# Antibody substitutions at the surface of a DUF7716 protein

The target was a bacterial DUF7716 domain-containing protein: MRKHQELSLEQIIEQVRVDKLVSDDFCIYGKEDGELRLNSLYWVSAYPDVVEDRDIYPTDVEEQDLQLVYYGEQLIDVLSVALEEKPEASHQDLVEALNYYQQHDSFIKFED

The starting antibody Fv, with its heavy chain (HC) and light chain (LC) each numbered sequentially, was: VH: QVQLVQSGAEVKKPGASVKVSCKAFGYTFTKYPIHWVRQAPGQGLEWVGWIHPSVGATNYAQKFQGRVTMTRDTSISTAYMELSRLRSDDTAVYYCARYSYLDRALDIWGQGTMVTVSS VL: DIQMTQSPSSVSASVGDRVTIACRASESIDNRLNWYQQRPGKAPQLLIYAASKLRSGVPSRFSGSGSGTDFTLTINSLQPEDFATYYCQQSTVYLITFGGGTKLEIK

Computed backbone of the complex, before any changes:
Amino acid sequence: MRKHQELSLEQIIEQVRVDKLVSDDFCIYGKEDGELRLNSLYWVSAYPDVVEDRDIYPTDVEEQDLQLVYYGEQLIDVLSVALEEKPEASHQDLVEALNYYQQHDSFIKFED
Amino acid sequence: QVQLVQSGAEVKKPGASVKVSCKAFGYTFTKYPIHWVRQAPGQGLEWVGWIHPSVGATNYAQKFQGRVTMTRDTSISTAYMELSRLRSDDTAVYYCARYSYLDRALDIWGQGTMVTVSS
Amino acid sequence: DIQMTQSPSSVSASVGDRVTIACRASESIDNRLNWYQQRPGKAPQLLIYAASKLRSGVPSRFSGSGSGTDFTLTINSLQPEDFATYYCQQSTVYLITFGGGTKLEIK
Repeated sequence: MRKHQELSLEQIIEQVRVDKLVSDDFCIYGKEDGELRLNSLYWVSAYPDVVEDRDIYPTDVEEQDLQLVYYGEQLIDVLSVALEEKPEASHQDLVEALNYYQQHDSFIKFED
Repeated sequence: QVQLVQSGAEVKKPGASVKVSCKAFGYTFTKYPIHWVRQAPGQGLEWVGWIHPSVGATNYAQKFQGRVTMTRDTSISTAYMELSRLRSDDTAVYYCARYSYLDRALDIWGQGTMVTVSS
Repeated sequence: DIQMTQSPSSVSASVGDRVTIACRASESIDNRLNWYQQRPGKAPQLLIYAASKLRSGVPSRFSGSGSGTDFTLTINSLQPEDFATYYCQQSTVYLITFGGGTKLEIK
């Protein structure tokens, strides 16, 4: 996924779903810690650096006062597990999986 | 204190199976993948596979496909690796290790479990 | 699969020496290269990640460099506790591959 751009969560999900060779060398950042939403916009940038016990965000992220939402590899893992369980999962189902993981530190289990 | 604690050494005969446990302490077990890596005496490190403890998703090295099974019990924060149809060249120390999404590396290792396969 | 080649396979050195260990990937892995230290009878420990970033608590005499296919671990002013085996490792796209290891022995 190309860095230094703004994408909707729907666009992010679609790129991960259709591109099996998608790069995981990115993170997504947002303005608030709240629930992820399909039509909300997120900033795509590099991984934070770690100096001592502190994360140091990329300059473009700090300049926009954004917060880390997902590591790229973590986001891909959550979506991949959700799609393995429910191959026909809607974009809204996948947003639910991402929010569930953030709230519970575990993968969602879809109801039949 | 973040740590992984493994089960004790095993001595097995060829053709048997072994199941090694790896218990997590000090972090949310279901949040991070667990990798298994083995080391035969005097040899280098060999990746066996990983399990993500949340739903038990796994990925195995091709060499072990069909002989290895990785499972977990989230109620006791424990991962397992079972290797079947053992042979003498499976003699090794088996490590579990946590994968950090931030570092994209194996940042916490268990102490290792020696598995000896001999007739 | 991406193959990782370490050199040398072993090196003898004295306390205070500078040692350099090389790792080469069969294809570009950008900076997705980690270094582990394994002391005799102990589990490996993460030393360096993302090619050049030291893990918290690792002495500054250790440094890593490189990107793409060619990587180097350097130890400045060797200490007695540095005599161990060192492994490079790549973690691109769901697969982990280790180098063959470099054993650092006291001269």

Every outcome here rests on a computed assessment of a predicted structure, so neither structures nor binding were measured.

## The CDR-L3 edge

The first mutant, LC Tyr94His, outperformed the starting sequence in silico. Tyrosine had only grazed target Ser80, and histidine made no consistent contact, so the contacts did not explain the gain. This mutant became the parent sequence, the base for further substitutions and comparisons.

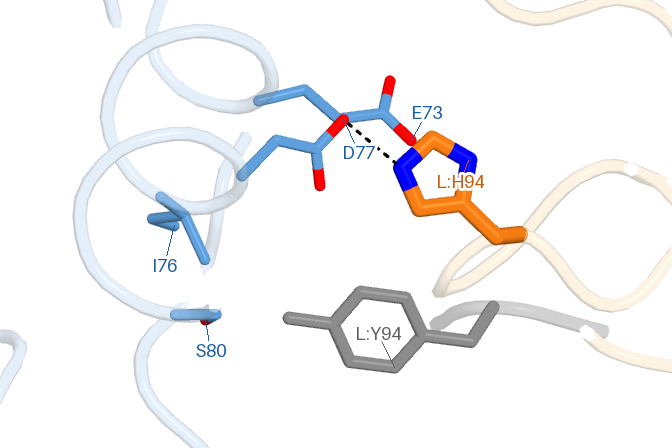
LC Tyr94His near target Glu73, Ile76, Asp77 and Ser80, with the old side chain gray, the new one orange and target residues blue. Only one of the repeated predictions is pictured each time, with dashes for its possible hydrogen bonds; the discussion ignores those that don't recur across predictions.

## CDR-H3 and the surrounding loops

Combining HC Leu102Tyr in CDR-H3 with LC Lys53His in CDR-L2 gave a mutant that greatly underperformed the parent sequence in silico. Leucine had nestled against target Pro48, Val50 and Tyr71, while lysine formed a salt bridge with target Asp49. The mutant could not be placed reliably on the target. Tyrosine may have crowded the hydrophobic patch, or the mostly neutral histidine may have lost the charge pair.

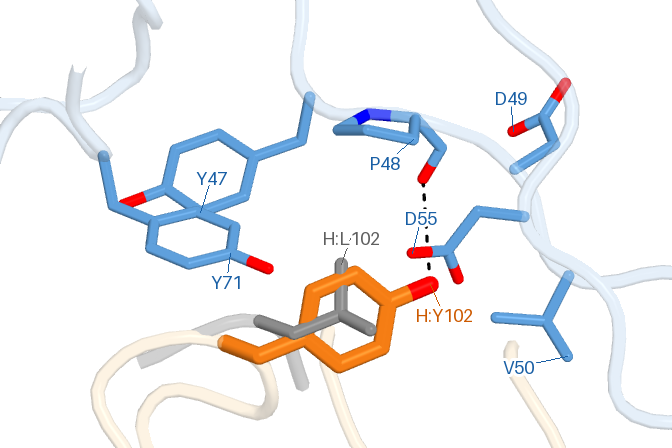
HC Leu102Tyr beside target Pro48, Asp49, Val50 and Tyr71.

HC Val55Tyr in CDR-H2, paired with HC Leu102Asp, also underperformed by a wide margin. Valine had rested on target Val81 and Phe107, so both substitutions altered nonpolar contacts, and no trustworthy pose emerged. Burying aspartate where leucine had been would probably be costly, although the bulk of tyrosine could also have contributed.

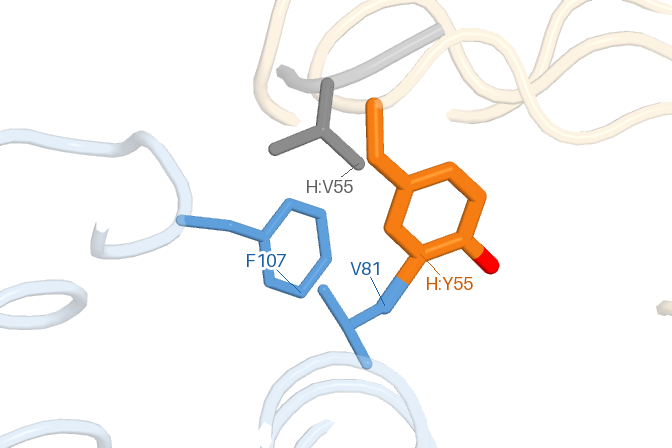
HC Val55Tyr beside target Val81 and Phe107.

With HC Tyr101Phe and HC Leu102Tyr together, the next mutant underperformed severely in silico. HC Tyr101 had lain against target Tyr71, Glu73, Gln74 and Asp77, hydrogen bonding to the last. Phenylalanine kept the ring without its hydroxyl, and the binding arrangement became uncertain. Because HC Leu102Tyr had already appeared in a poor mutant, the missing hydroxyl could not be singled out.

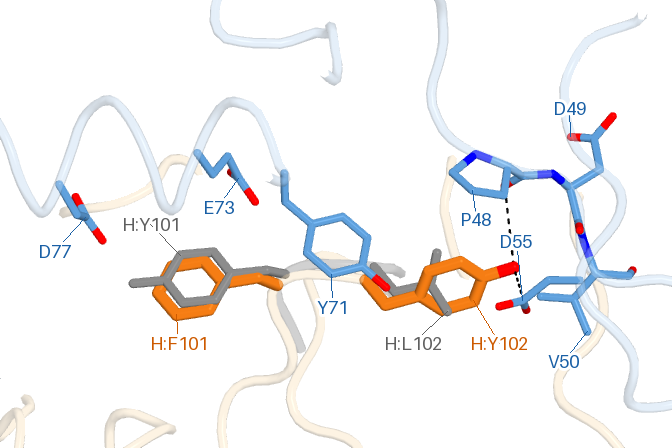
HC Tyr101Phe and HC Leu102Tyr with target Pro48, Val50, Tyr71, Glu73 and Asp77.

HC Tyr101Gln, made alone, fell far short of the parent sequence in silico. Glutamine could form hydrogen bonds but had no broad, flat face, and the prediction gave no dependable complex. This suggested that the site needed the shape and reach of tyrosine, and that polarity alone was insufficient.

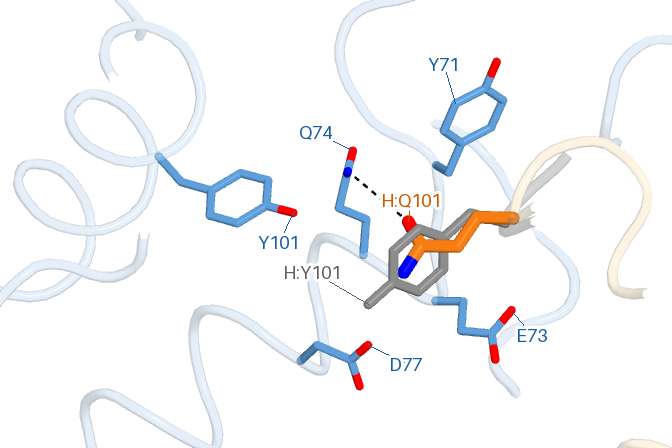
HC Tyr101Gln among target Tyr71, Glu73, Gln74 and Asp77.

## CDR-H1 and CDR-L3

Two lysines, introduced as HC Thr28Lys and LC His94Lys, left the design roughly level with the parent sequence. In CDR-H1, threonine's packing against target Asp105 gave way to a salt bridge. LC Lys94, replacing a histidine with no stable partner, leaned on target Glu73 and formed salt bridges with it and target Asp77. The cost of stripping water from these charges may have offset their attraction. Neither substitution was kept.

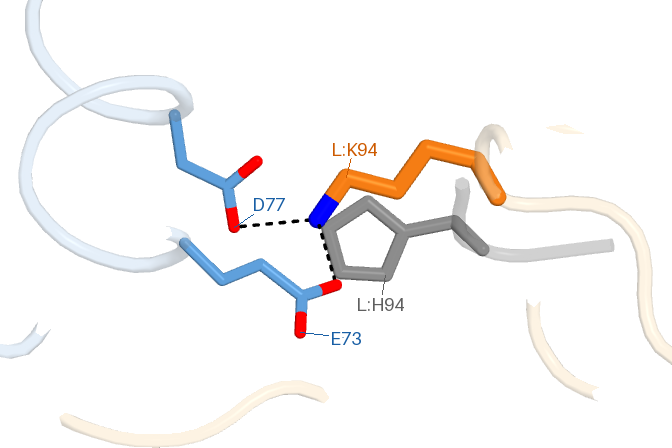
LC His94Lys with target Glu73 and Asp77.

## Across the heavy-chain loops

The CDR-H2 substitution HC His52Phe strongly outperformed the parent sequence in silico and was carried forward. Histidine had contacted only target Phe107, whereas phenylalanine also reached target Asp77 and Val81. The larger, less polar ring probably covered the hydrophobic surface between Val81 and Phe107 more fully. Elsewhere, LC Ser56 gained a hydrogen bond to target Asp53.

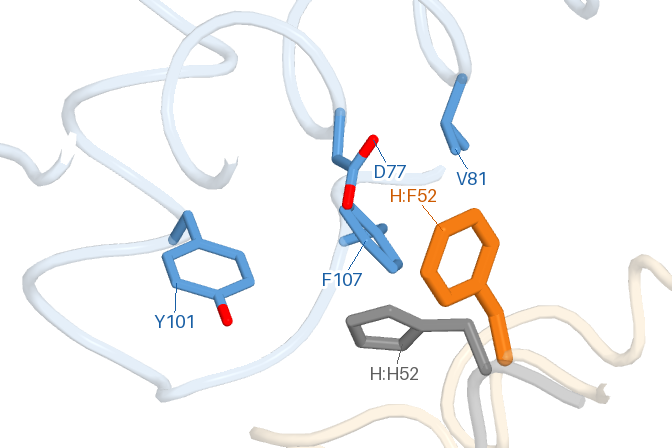
HC His52Phe with target Asp77, Val81, Tyr101 and Phe107.

A mutant carrying HC Ser54Ala and HC Leu102Pro underperformed this new parent sequence. Alanine still touched target Phe107 but lost serine's hydrogen bond to that residue's backbone and its contact with target Ser106. Proline held on to target Tyr71 while giving up Pro48 and Val50, and neighbouring HC Tyr101 lost its own contact with target Tyr71. Both loops thus engaged less of the target, and either could have caused the decline.

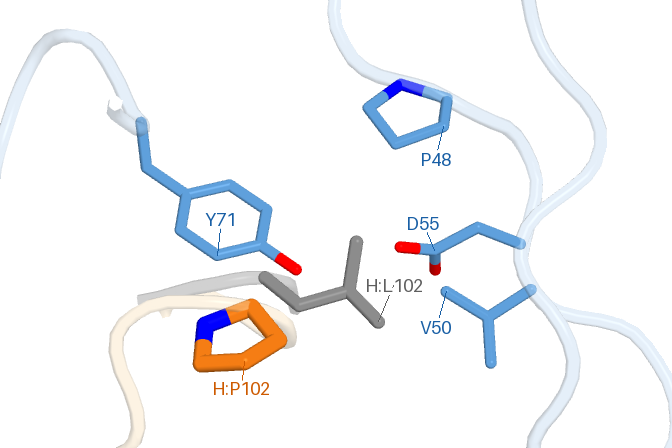
HC Leu102Pro beside target Pro48, Val50, Asp55 and Tyr71.

When HC Lys31Leu accompanied HC Tyr101Leu, the mutant underperformed heavily in silico. In CDR-H1, lysine had packed against target Asp105 and formed a salt bridge with it, while its backbone hydrogen bonded to the target's own Tyr101. The leucines could supply neither that charge nor the hydroxyl of HC Tyr101. No reliable pose was found, and the two effects could not be separated.

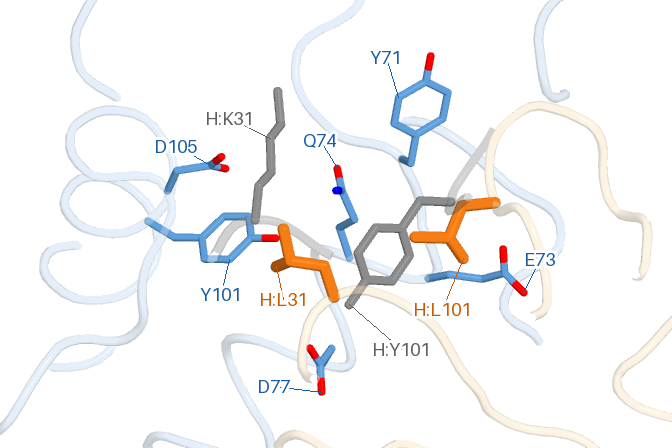
HC Tyr101Leu and HC Lys31Leu with target Tyr71, Glu73, Asp77, Tyr101 and Asp105.

## The margins of CDR-H2 and CDR-L3

Together, HC Ala57Ile and LC Val93Phe outperformed the parent sequence in silico, and both were retained. Neither original residue had made a lasting contact. Isoleucine now reached target Val81, phenylalanine brushed target Glu73, and HC Thr30 gained a hydrogen bond to target Ser106. Wider hydrophobic coverage around Val81 was a plausible explanation, but neither substitution was tested alone.

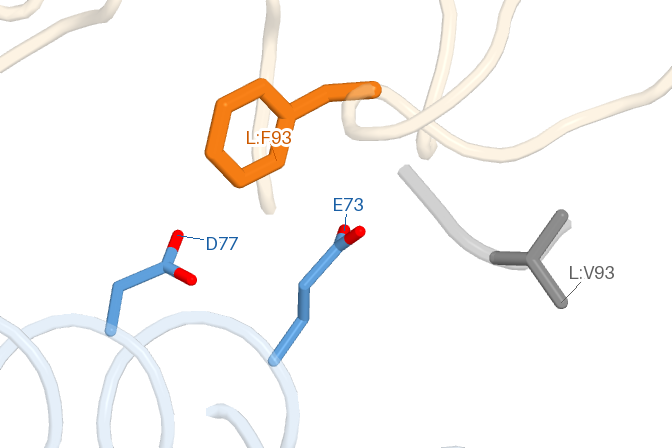
LC Val93Phe near target Glu73 and Asp77, with the old binder laid onto the new pose.

## CDR-H3 against the target helix

In silico, HC Tyr101Lys underperformed the parent sequence by a large margin. A positive charge might seem suited to target Glu73 and Asp77, yet the model could not settle on a convincing complex. A flexible charged chain apparently could not replace the ring that had packed across these residues.

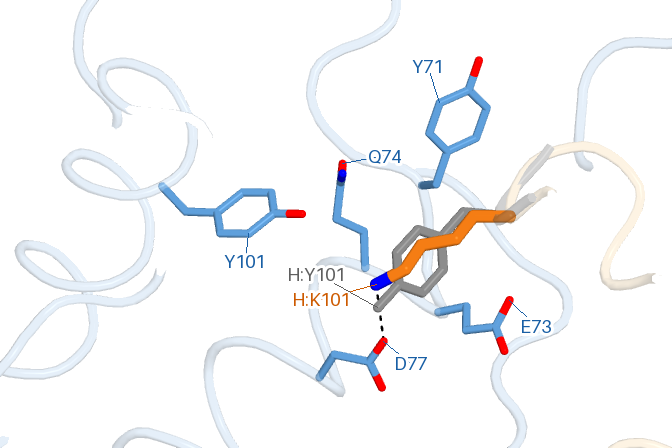
HC Tyr101Lys among target Tyr71, Glu73, Gln74 and Asp77.

The HC Tyr101Ile mutant likewise underperformed greatly. Isoleucine offered hydrophobic surface, but it was shorter than tyrosine, branched, and without a hydroxyl for target Asp77. Its pose was uncertain, and hydrophobicity alone seemed inadequate here.

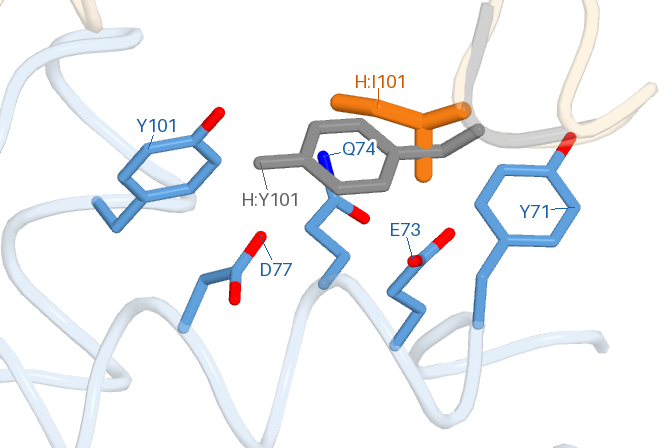
HC Tyr101Ile, laid onto the parent sequence's pose, with target Tyr71, Glu73, Gln74 and Asp77.

## The target loop from Asp105 to Phe107

Pairing HC Thr30Ile with HC Val55Ile produced a mutant that underperformed sharply in silico. HC Ile55 kept valine's contacts with target Val81 and Phe107. HC Ile30 rested against target Asp105 but lost threonine's hydrogen bonds to the Asp105 backbone and to target Ser106. That loss was the likelier cause, though the extra bulk at HC position 55 could not be excluded.

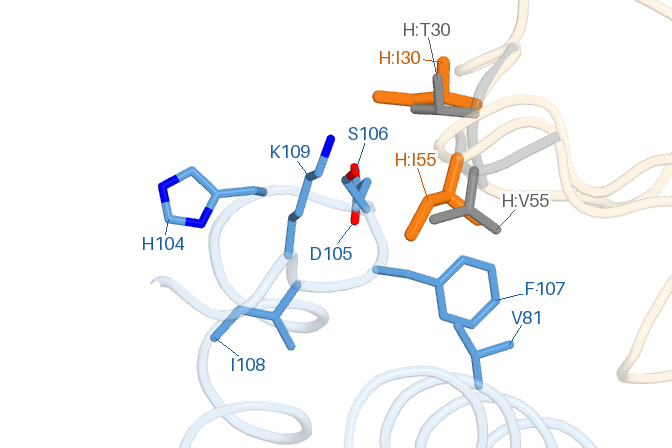
HC Val55Ile and HC Thr30Ile with target Val81, Asp105, Ser106 and Phe107.

## The light-chain loops and CDR-H3

LC Phe93Ile performed about as well as the parent sequence, which kept its phenylalanine. The ring had only skimmed target Glu73, and isoleucine made similarly faint contact with target Asp24 and Glu73. This loosely engaged position appeared to accept either large nonpolar side chain.

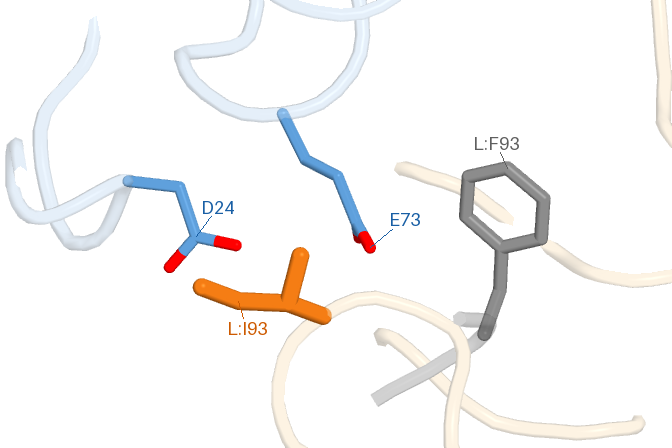
LC Phe93Ile near target Asp24 and Glu73, with the old binder laid onto the new pose.

The mutant with HC Asp103Leu in CDR-H3 and LC Arg32Lys in CDR-L1 outperformed the parent sequence in silico and replaced it. Lysine preserved arginine's salt bridge to target Asp24. Leucine lightly touched target Val50, whereas aspartate had had no regular partner. Removing a negative charge near an acidic surface may have helped, but these small contact changes did not reveal which substitution mattered.

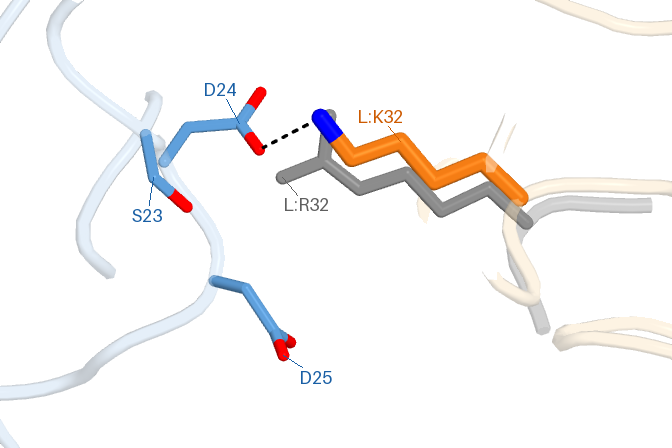
LC Arg32Lys beside target Ser23, Asp24 and Asp25.

Repeated on this parent sequence, HC Tyr101Lys again underperformed drastically. Without tyrosine's packing and its hydrogen bond to target Asp77, the antibody once more lacked a credible pose. The newly adopted substitutions did not compensate.

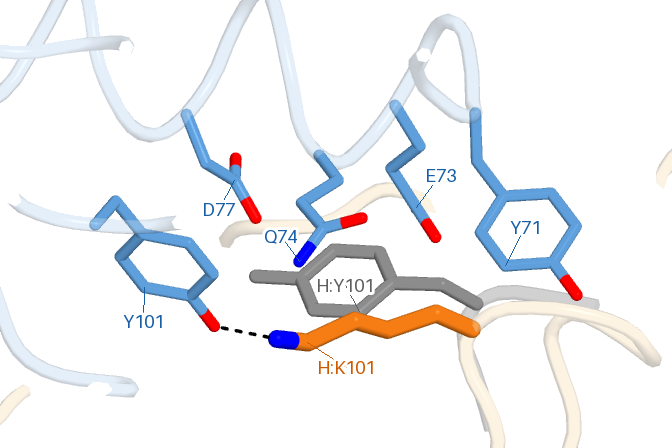
HC Tyr101Lys with target Tyr71, Glu73, Gln74 and Asp77.

## The whole interface

The best design, which far outperformed the start in silico, carried HC His52Phe, Ala57Ile and Asp103Leu, together with LC Arg32Lys, Val93Phe and Tyr94His: VH: QVQLVQSGAEVKKPGASVKVSCKAFGYTFTKYPIHWVRQAPGQGLEWVGWIFPSVGITNYAQKFQGRVTMTRDTSISTAYMELSRLRSDDTAVYYCARYSYLLRALDIWGQGTMVTVSS VL: DIQMTQSPSSVSASVGDRVTIACRASESIDNKLNWYQQRPGKAPQLLIYAASKLRSGVPSRFSGSGSGTDFTLTINSLQPEDFATYYCQQSTFHLITFGGGTKLEIK

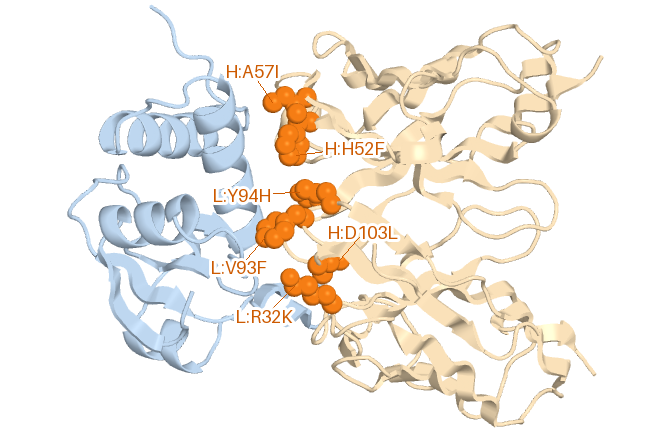
The final complex, with the target pale blue, the binder pale orange and side chains that differ from the start as orange spheres.

Its interface was predicted with confidence. In this model, LC Phe93 packed against target Asp24 and Ile76, while LC His94 met target Glu73 and hydrogen bonded to target Asp77. These contacts had not been evident when either residue was introduced.

The predictions favored tyrosine at HC position 101, lying across target Tyr71, Glu73 and Gln74 and bonding to Asp77. They also favored nonpolar cover on two patches: HC Leu102 on target Pro48, Val50 and Tyr71, and HC Phe52, Val55 and Ile57 around target Val81 and Phe107. Small hydroxyl side chains, HC Thr30 and Ser54, suited the target loop from Asp105 to Phe107. The basic residues HC Lys31, HC Arg104, LC Lys32 and LC Lys53 paired with target Asp105, Asp25, Asp24 and Asp49, respectively, although adding further salt bridges brought no clear computed benefit.

The clearest thing to avoid was replacing HC Tyr101. The predictions also disfavored mutants that changed HC Leu102 or Val55, or removed the hydroxyl of HC Thr30 or Ser54, but that evidence came only from paired substitutions.